Engineer: This site on prefoldin subunit beta, from a Thermoplasmata archaeon, mixes acidic helix surfaces, greasy side chains and a strand offering backbone hydrogen bonds. How does a nanobody satisfy all three?

The target is: MALPAKLQNDLRQFQRLQQDLNVLDQQRGQMDLKLRETNHTLEELKALPEDAVIYRSVGNLLVKSKGRSEVEGILTEEKETLEVRVKALERQVNHLKERYETMQQELSRALQAAGVMESPEGGLSPSG

The starting nanobody, numbered sequentially along its chain, is: QVQLQESGGGLVQAGESLRLSCAASGGTSSIRSMGWFRQAPGKEREFVASITILLGLIYAMDFVKGRFTISRDNSKNTLYLQMNSLKPEDTAVYYCAASRGPILGVNPERYLYWGQGTQVTVSS

Backbone model:
């Protein structure tokens, strides 16, 4: 009728692992998107006049740049930082995926064993 | 489909202010830049200002410097144009535009989505 307490705890831990993986992968995706946008913006800046006046929205402030080259410098530093961080997040996501797959297999076996022992009166009723 | 709807236009006296709004809906996650254009009677559509969504970079034409401010409310997917010290030459239909890339350029052909426009009339 009810699953053993240990198995119920393991299922809750598995659900938490799923959510942690989803959160981490969303973080990786958002950072990768920012990296791609940074690269595209650097290309867009090349098409602007050298004396183009560009503002940066920082919180509630508008900051006037000294010129195109200042914005290019800021974005190049951001790009380099994002490249490192995206790679680190990719490694972390891959590590969590491996743990998720391992736990999924372990839980699948444990649930089958609990189901097989569920009712001696009903006998074994394999679904196929 | 992304849809853009402008509001806030009207008739004002020279020297007064207006705030235009552009509400974006329908697949707005694909929008990477938004901007304002205007078209006076008998003239070509003219770039006013643009903003990139993720990096918040703003490019604006010289004629609006110090008078107009572009901004965006991410939580409402709404673009704003605050217009101060309005002059009769600012009389135009103002259009909101959007693109899937972080466009900073003045070329209207690079913008995929357009609103229907809102009329701004500045009397002397």

Analyst: Every structure and effect here is predicted, and none is measured. In the binder's CDR2, G56 and I58 pair backbones with target S57 and Y55, while binder L54, L55, L57 and Y59 pack alongside. In CDR3, P102 rests on target H40, and L104 on target L45 and L48. Binder R32 and R110 form salt bridges with target E37 and E44.

Engineer: What do the swaps L55Y/L57F do?

Analyst: Predicted binding is improved, and both enter the baseline, the best design so far. Binder Y55 trades target K34 and T41 for T38 and E78, keeps L75, and hydrogen-bonds to T38 and, through its backbone, R56. Binder F57 adds target T41, I54 and L75. The rings may fill the surface better, but neither earns separate credit.

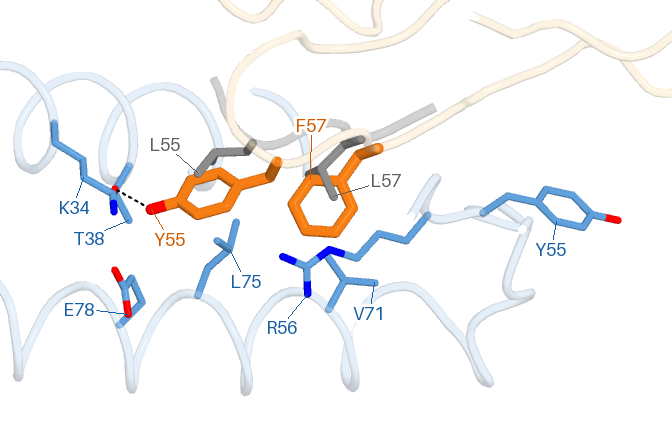
L55Y/L57F near target T38, V71 and L75, with old side chains gray, new ones orange and target residues blue. Dashes in these pictures mark polar contacts in a single prediction; the text follows the consensus of the predictions, so the two can differ.

Engineer: And Y55I/G101V on that baseline?

Analyst: Predicted binding is greatly reduced. Binder V101 leans more on target H40, but I55 loses the hydrogen bonds and the packing against target E78. The missing ring and hydroxyl plausibly contribute.

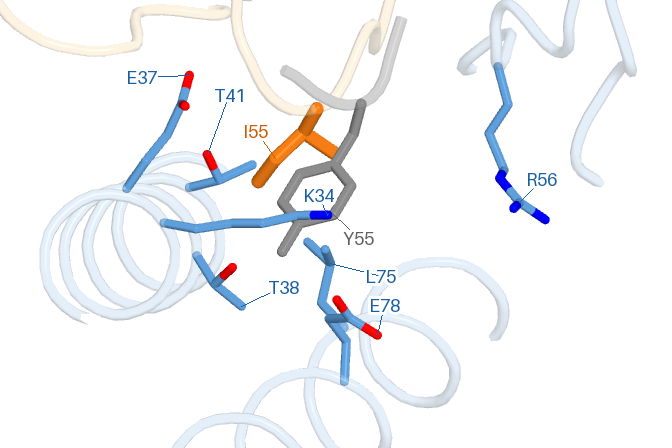
Y55I beside target E37, T38 and L75.

Engineer: What about R100T/I103T?

Analyst: Predicted binding is essentially unchanged, so the baseline stays. Binder position 100 has no lasting contact either way. T103 hydrogen-bonds to target E44, which isoleucine only grazes, perhaps gaining no more than it costs to displace water.

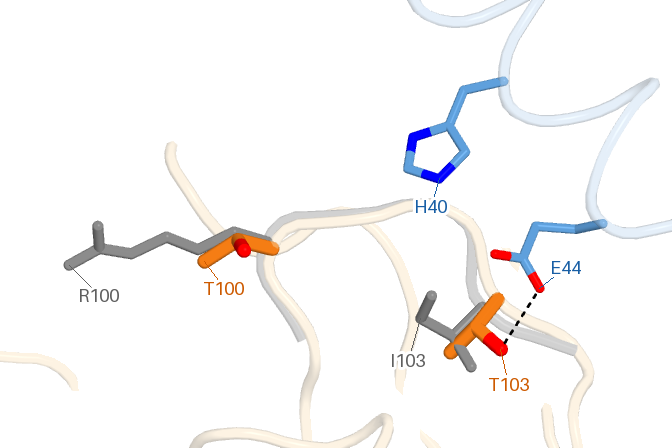
R100T/I103T with target H40 and E44.

Engineer: How does Y59F/L104N fare?

Analyst: It sharply reduces predicted binding. No reliable placement emerges, so the new contacts are unknown. Both original binder residues cover target L48, which polar asparagine probably suits poorly, though the lost tyrosine hydroxyl could also matter.

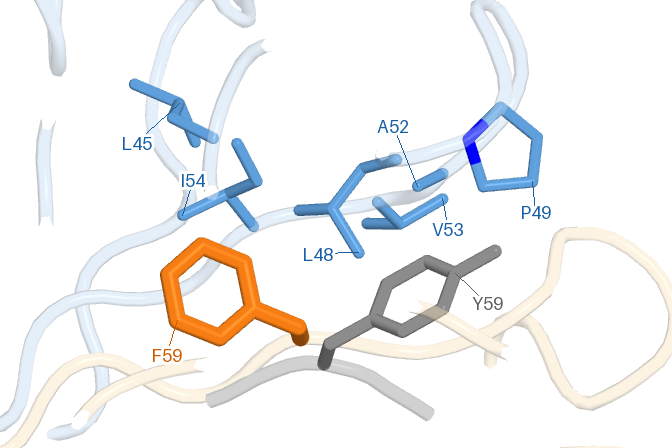
Y59F near target L48, P49 and A52.

Engineer: Suppose the round is F57K/I103L.

Analyst: Predicted binding is much reduced, and the binder's position becomes uncertain. Binder F57 lies against target I54, V71, L75 and R56, so lysine would likely put charge among greasy groups and beside another positive residue.

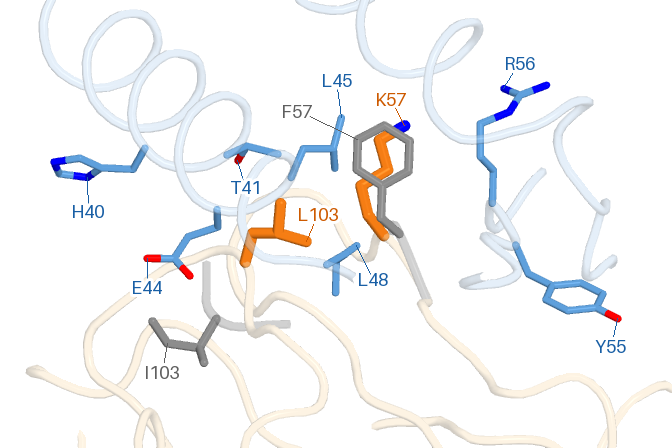
F57K/I103L with target T41, E44 and R56.

Engineer: What comes of Y55L/I58L/L104S?

Analyst: A large reduction in predicted binding, with no trustworthy model of the complex. The swaps remove the hydroxyl that bonds to target T38, reshape the residue paired with target Y55, and shrink the cover over target L48. Any could contribute.

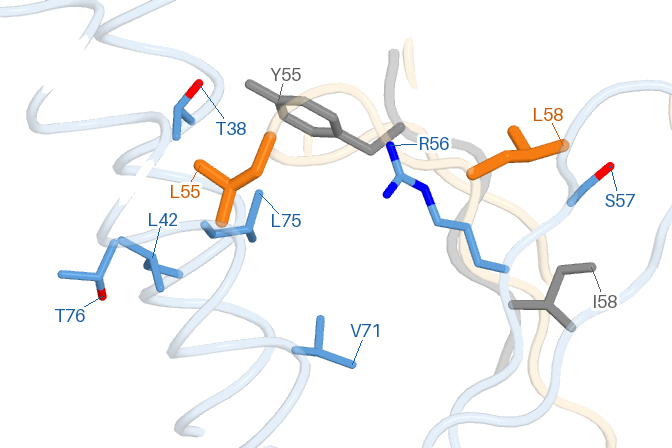
Y55L/I58L laid onto the baseline's pose, near target T38, R56 and L75.

Engineer: And L54I/Y55L/F57L?

Analyst: Here predicted binding is reduced. Binder I54 shifts from target K34 to L33, binder L55 gives up target T38 and E78, and binder L57 loses target T41 and L75. Undoing the first round is a plausible cause.

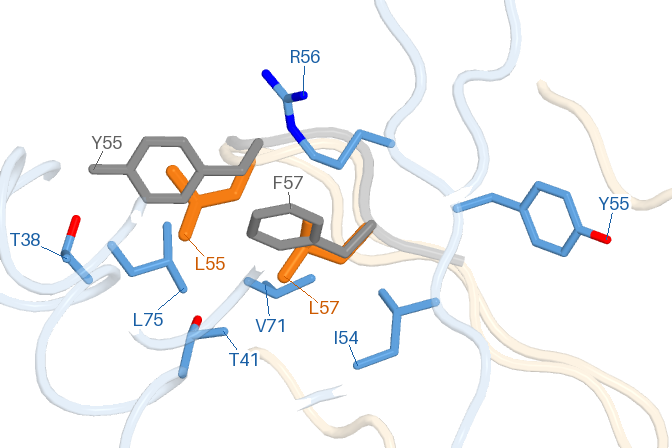
Y55L/F57L among target T38, I54, V71 and L75.

Engineer: What happens with G56R/I103G/R110H?

Analyst: Predicted binding is strongly reduced. Binder R56 keeps the backbone pairing and adds hydrogen bonds to target S57, but binder H110 scarcely reaches target E44, and binder F57 leaves target T41. The lost salt bridge may outweigh the additions.

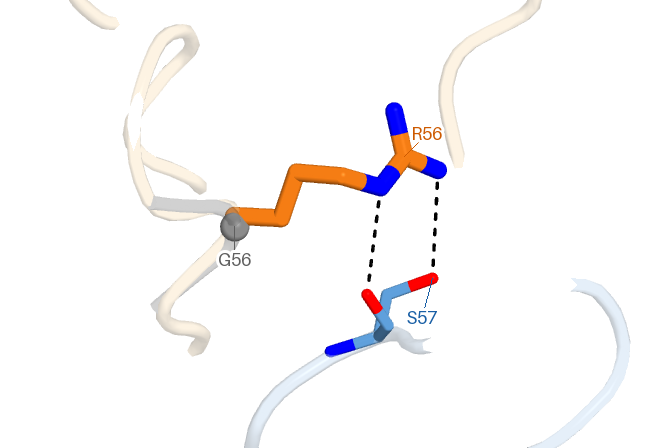
G56R beside target S57.

Engineer: How about Y59F/P102R/L104K?

Analyst: This round greatly reduces predicted binding and leaves the docking unresolved. Binder P102 normally sits on target H40 and T41, and binder L104 on target L48. Long, charged replacements probably fit those spots badly.

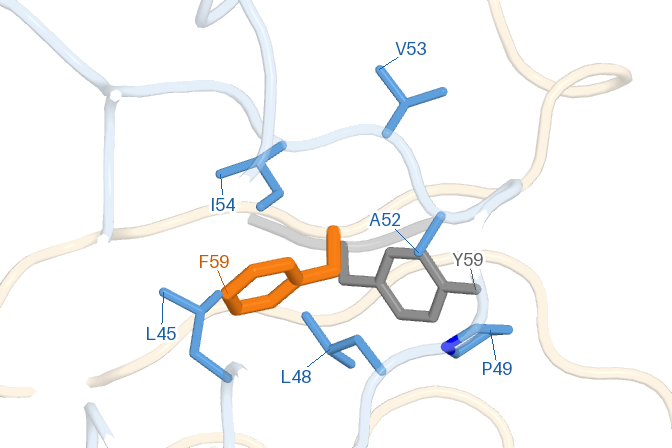
Y59F with target L45, L48 and A52.

Engineer: Take G101D/P102Q/R110Y.

Analyst: Predicted binding is reduced by a wide margin, without a dependable structure to explain it. Tyrosine cannot keep binder R110's salt bridge to target E44, and aspartate would add negative charge near an acidic helix.

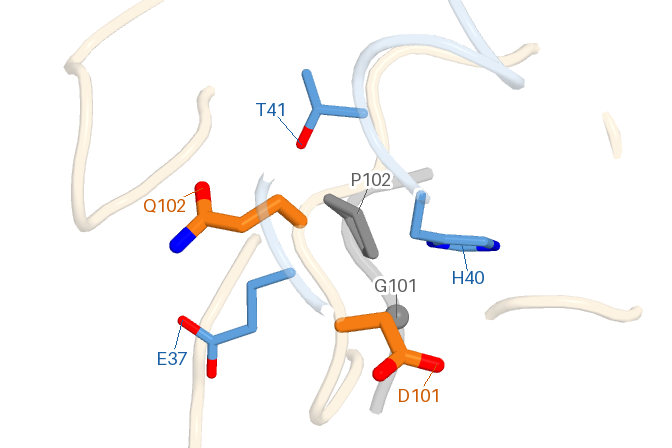
G101D/P102Q near target E37, H40 and T41.

Engineer: What does Y55P/L104R give?

Analyst: Much reduced predicted binding, and no settled arrangement. Proline lacks the ring that binder Y55 lays against target T38, L75 and E78, and it constrains the loop. Arginine would bring charge to target L48.

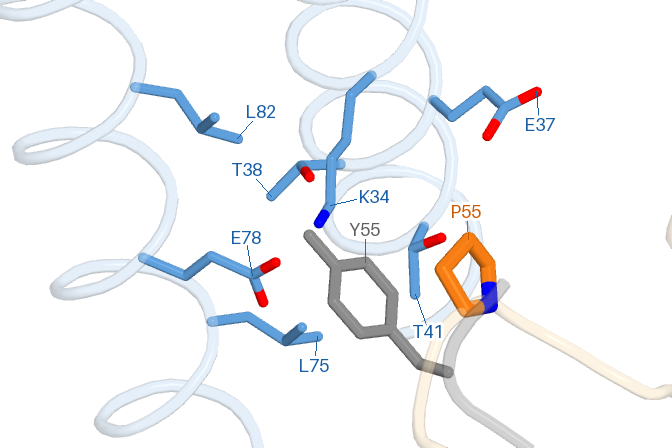
Y55P beside target T38, L75 and E78.

Engineer: And Y59H/I103L/L104N?

Analyst: Predicted binding is heavily reduced. The new contacts cannot be read with confidence, but both binder residues covering target L48 become more polar, which may weaken that patch.

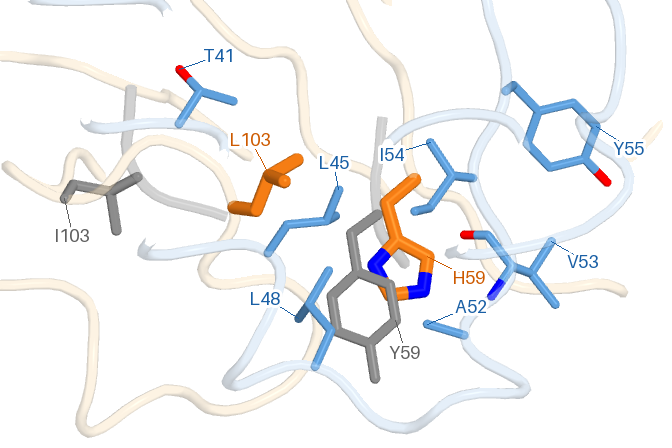
Y59H/I103L near target L45, L48 and A52.

Engineer: Where does R32L/G56R/P102L lead?

Analyst: To greatly reduced predicted binding, with the complex poorly defined. Binder L32 cannot form the salt bridge to target E37, and replacing the binder's glycine and proline could disturb both contacting loops.

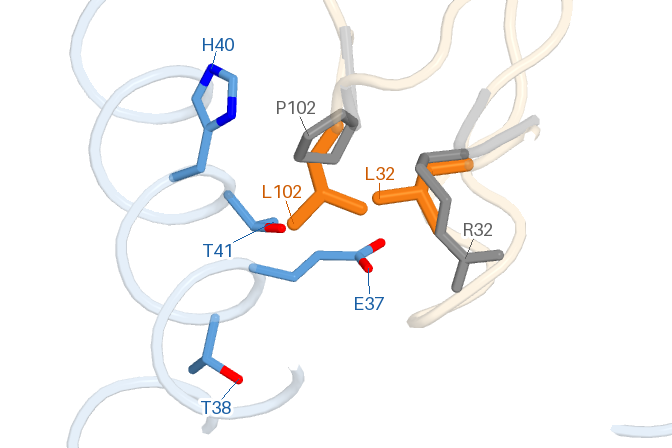
R32L/P102L laid onto the baseline's pose, with target E37, H40 and T41.

Engineer: What about F57W/R110K?

Analyst: The pair reduces predicted binding. Binder K110 keeps the bridge to target E44, and W57 reaches target I74 while losing T41. Meanwhile binder Y55 stops packing against target T38, L75 and E78, suggesting that the bulkier ring displaces its neighbour.

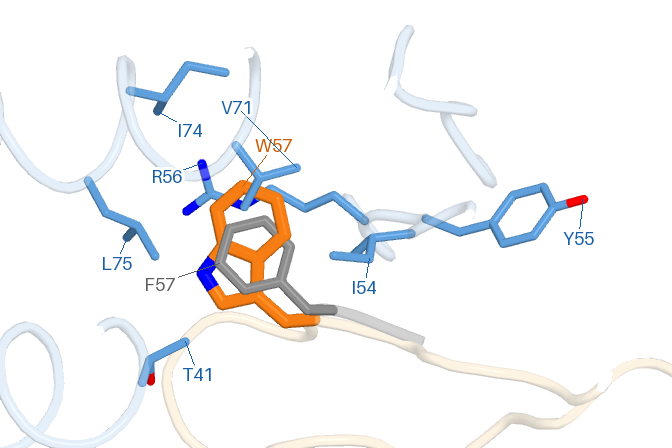
F57W among target I54, V71, I74 and L75.

Engineer: And F57L/P108E/R110K?

Analyst: Predicted binding is improved, and all three swaps join the baseline. Binder L57 exchanges target T41 and L75 for L45, K110 retains the bridge to target E44, and binder position 108 still makes no stable contact. Binder Y55 loses its backbone bond to target R56. These contacts do not clearly explain the gain.

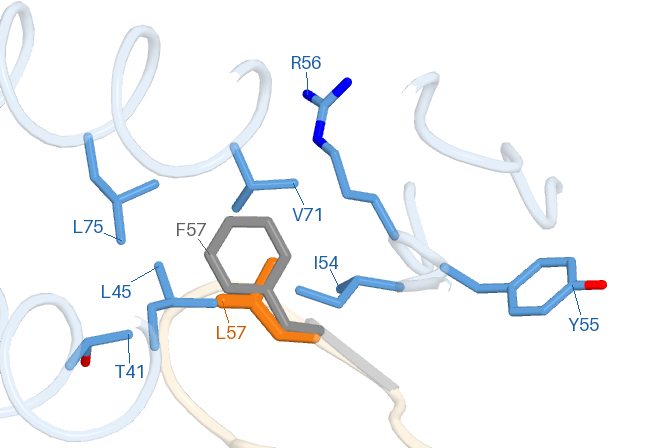
F57L with target L45, I54, R56 and V71.

Engineer: From there, what does G56Y/L57A/Y59F do?

Analyst: Predicted binding is severely reduced, with no credible bound geometry. Alanine would forfeit much of binder L57's reach toward target L45, I54 and V71, while tyrosine might crowd the backbone pairing with target S57.

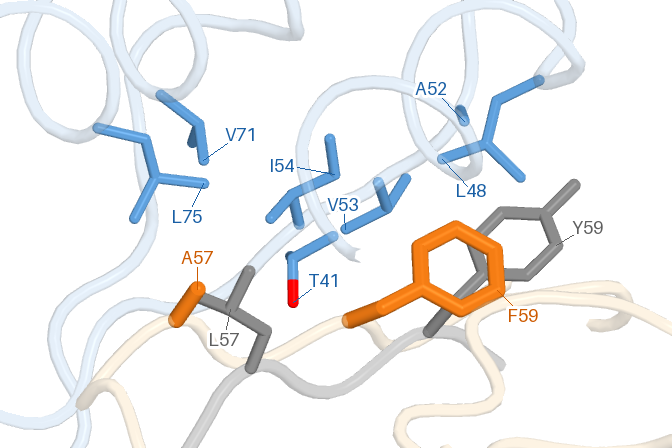
L57A/Y59F near target L48, I54 and V71.

Engineer: Which design comes out best overall?

Analyst: The one carrying L55Y/P108E/R110K, with position 57 back at leucine. Its predicted binding is greatly improved over the start, and its interface is confidently modelled.

Its sequence is: QVQLQESGGGLVQAGESLRLSCAASGGTSSIRSMGWFRQAPGKEREFVASITILYGLIYAMDFVKGRFTISRDNSKNTLYLQMNSLKPEDTAVYYCAASRGPILGVNEEKYLYWGQGTQVTVSS

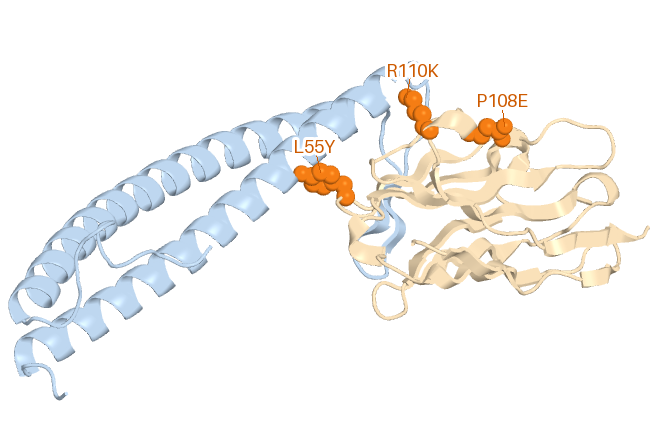
The final complex, with the target pale blue, the binder pale orange and the L55Y/P108E/R110K side chains as orange spheres.

Engineer: So what does this target want from a binder?

Analyst: The predictions favor a CDR2 that pairs with the target strand through binder G56 and I58, with packing on either side. At binder position 55 they favor tyrosine, hydrogen-bonded to target T38 and resting on target L75 and E78. Binder position 57 accommodates leucine or phenylalanine, while binder Y59 and L104 cover the greasy patch around target L48.

Along the acidic helix, they favor compact binder P102 against target H40 and T41, flanked by positive charges: binder R32 for target E37, and lysine or arginine at binder 110 for target E44.

They argue against polar or charged residues at binder 104, against lysine, alanine or tryptophan at 57, against bulk at 56, and against giving up Y55, Y59, P102 or either salt bridge. Every round combines swaps, so these preferences for single positions remain inferences.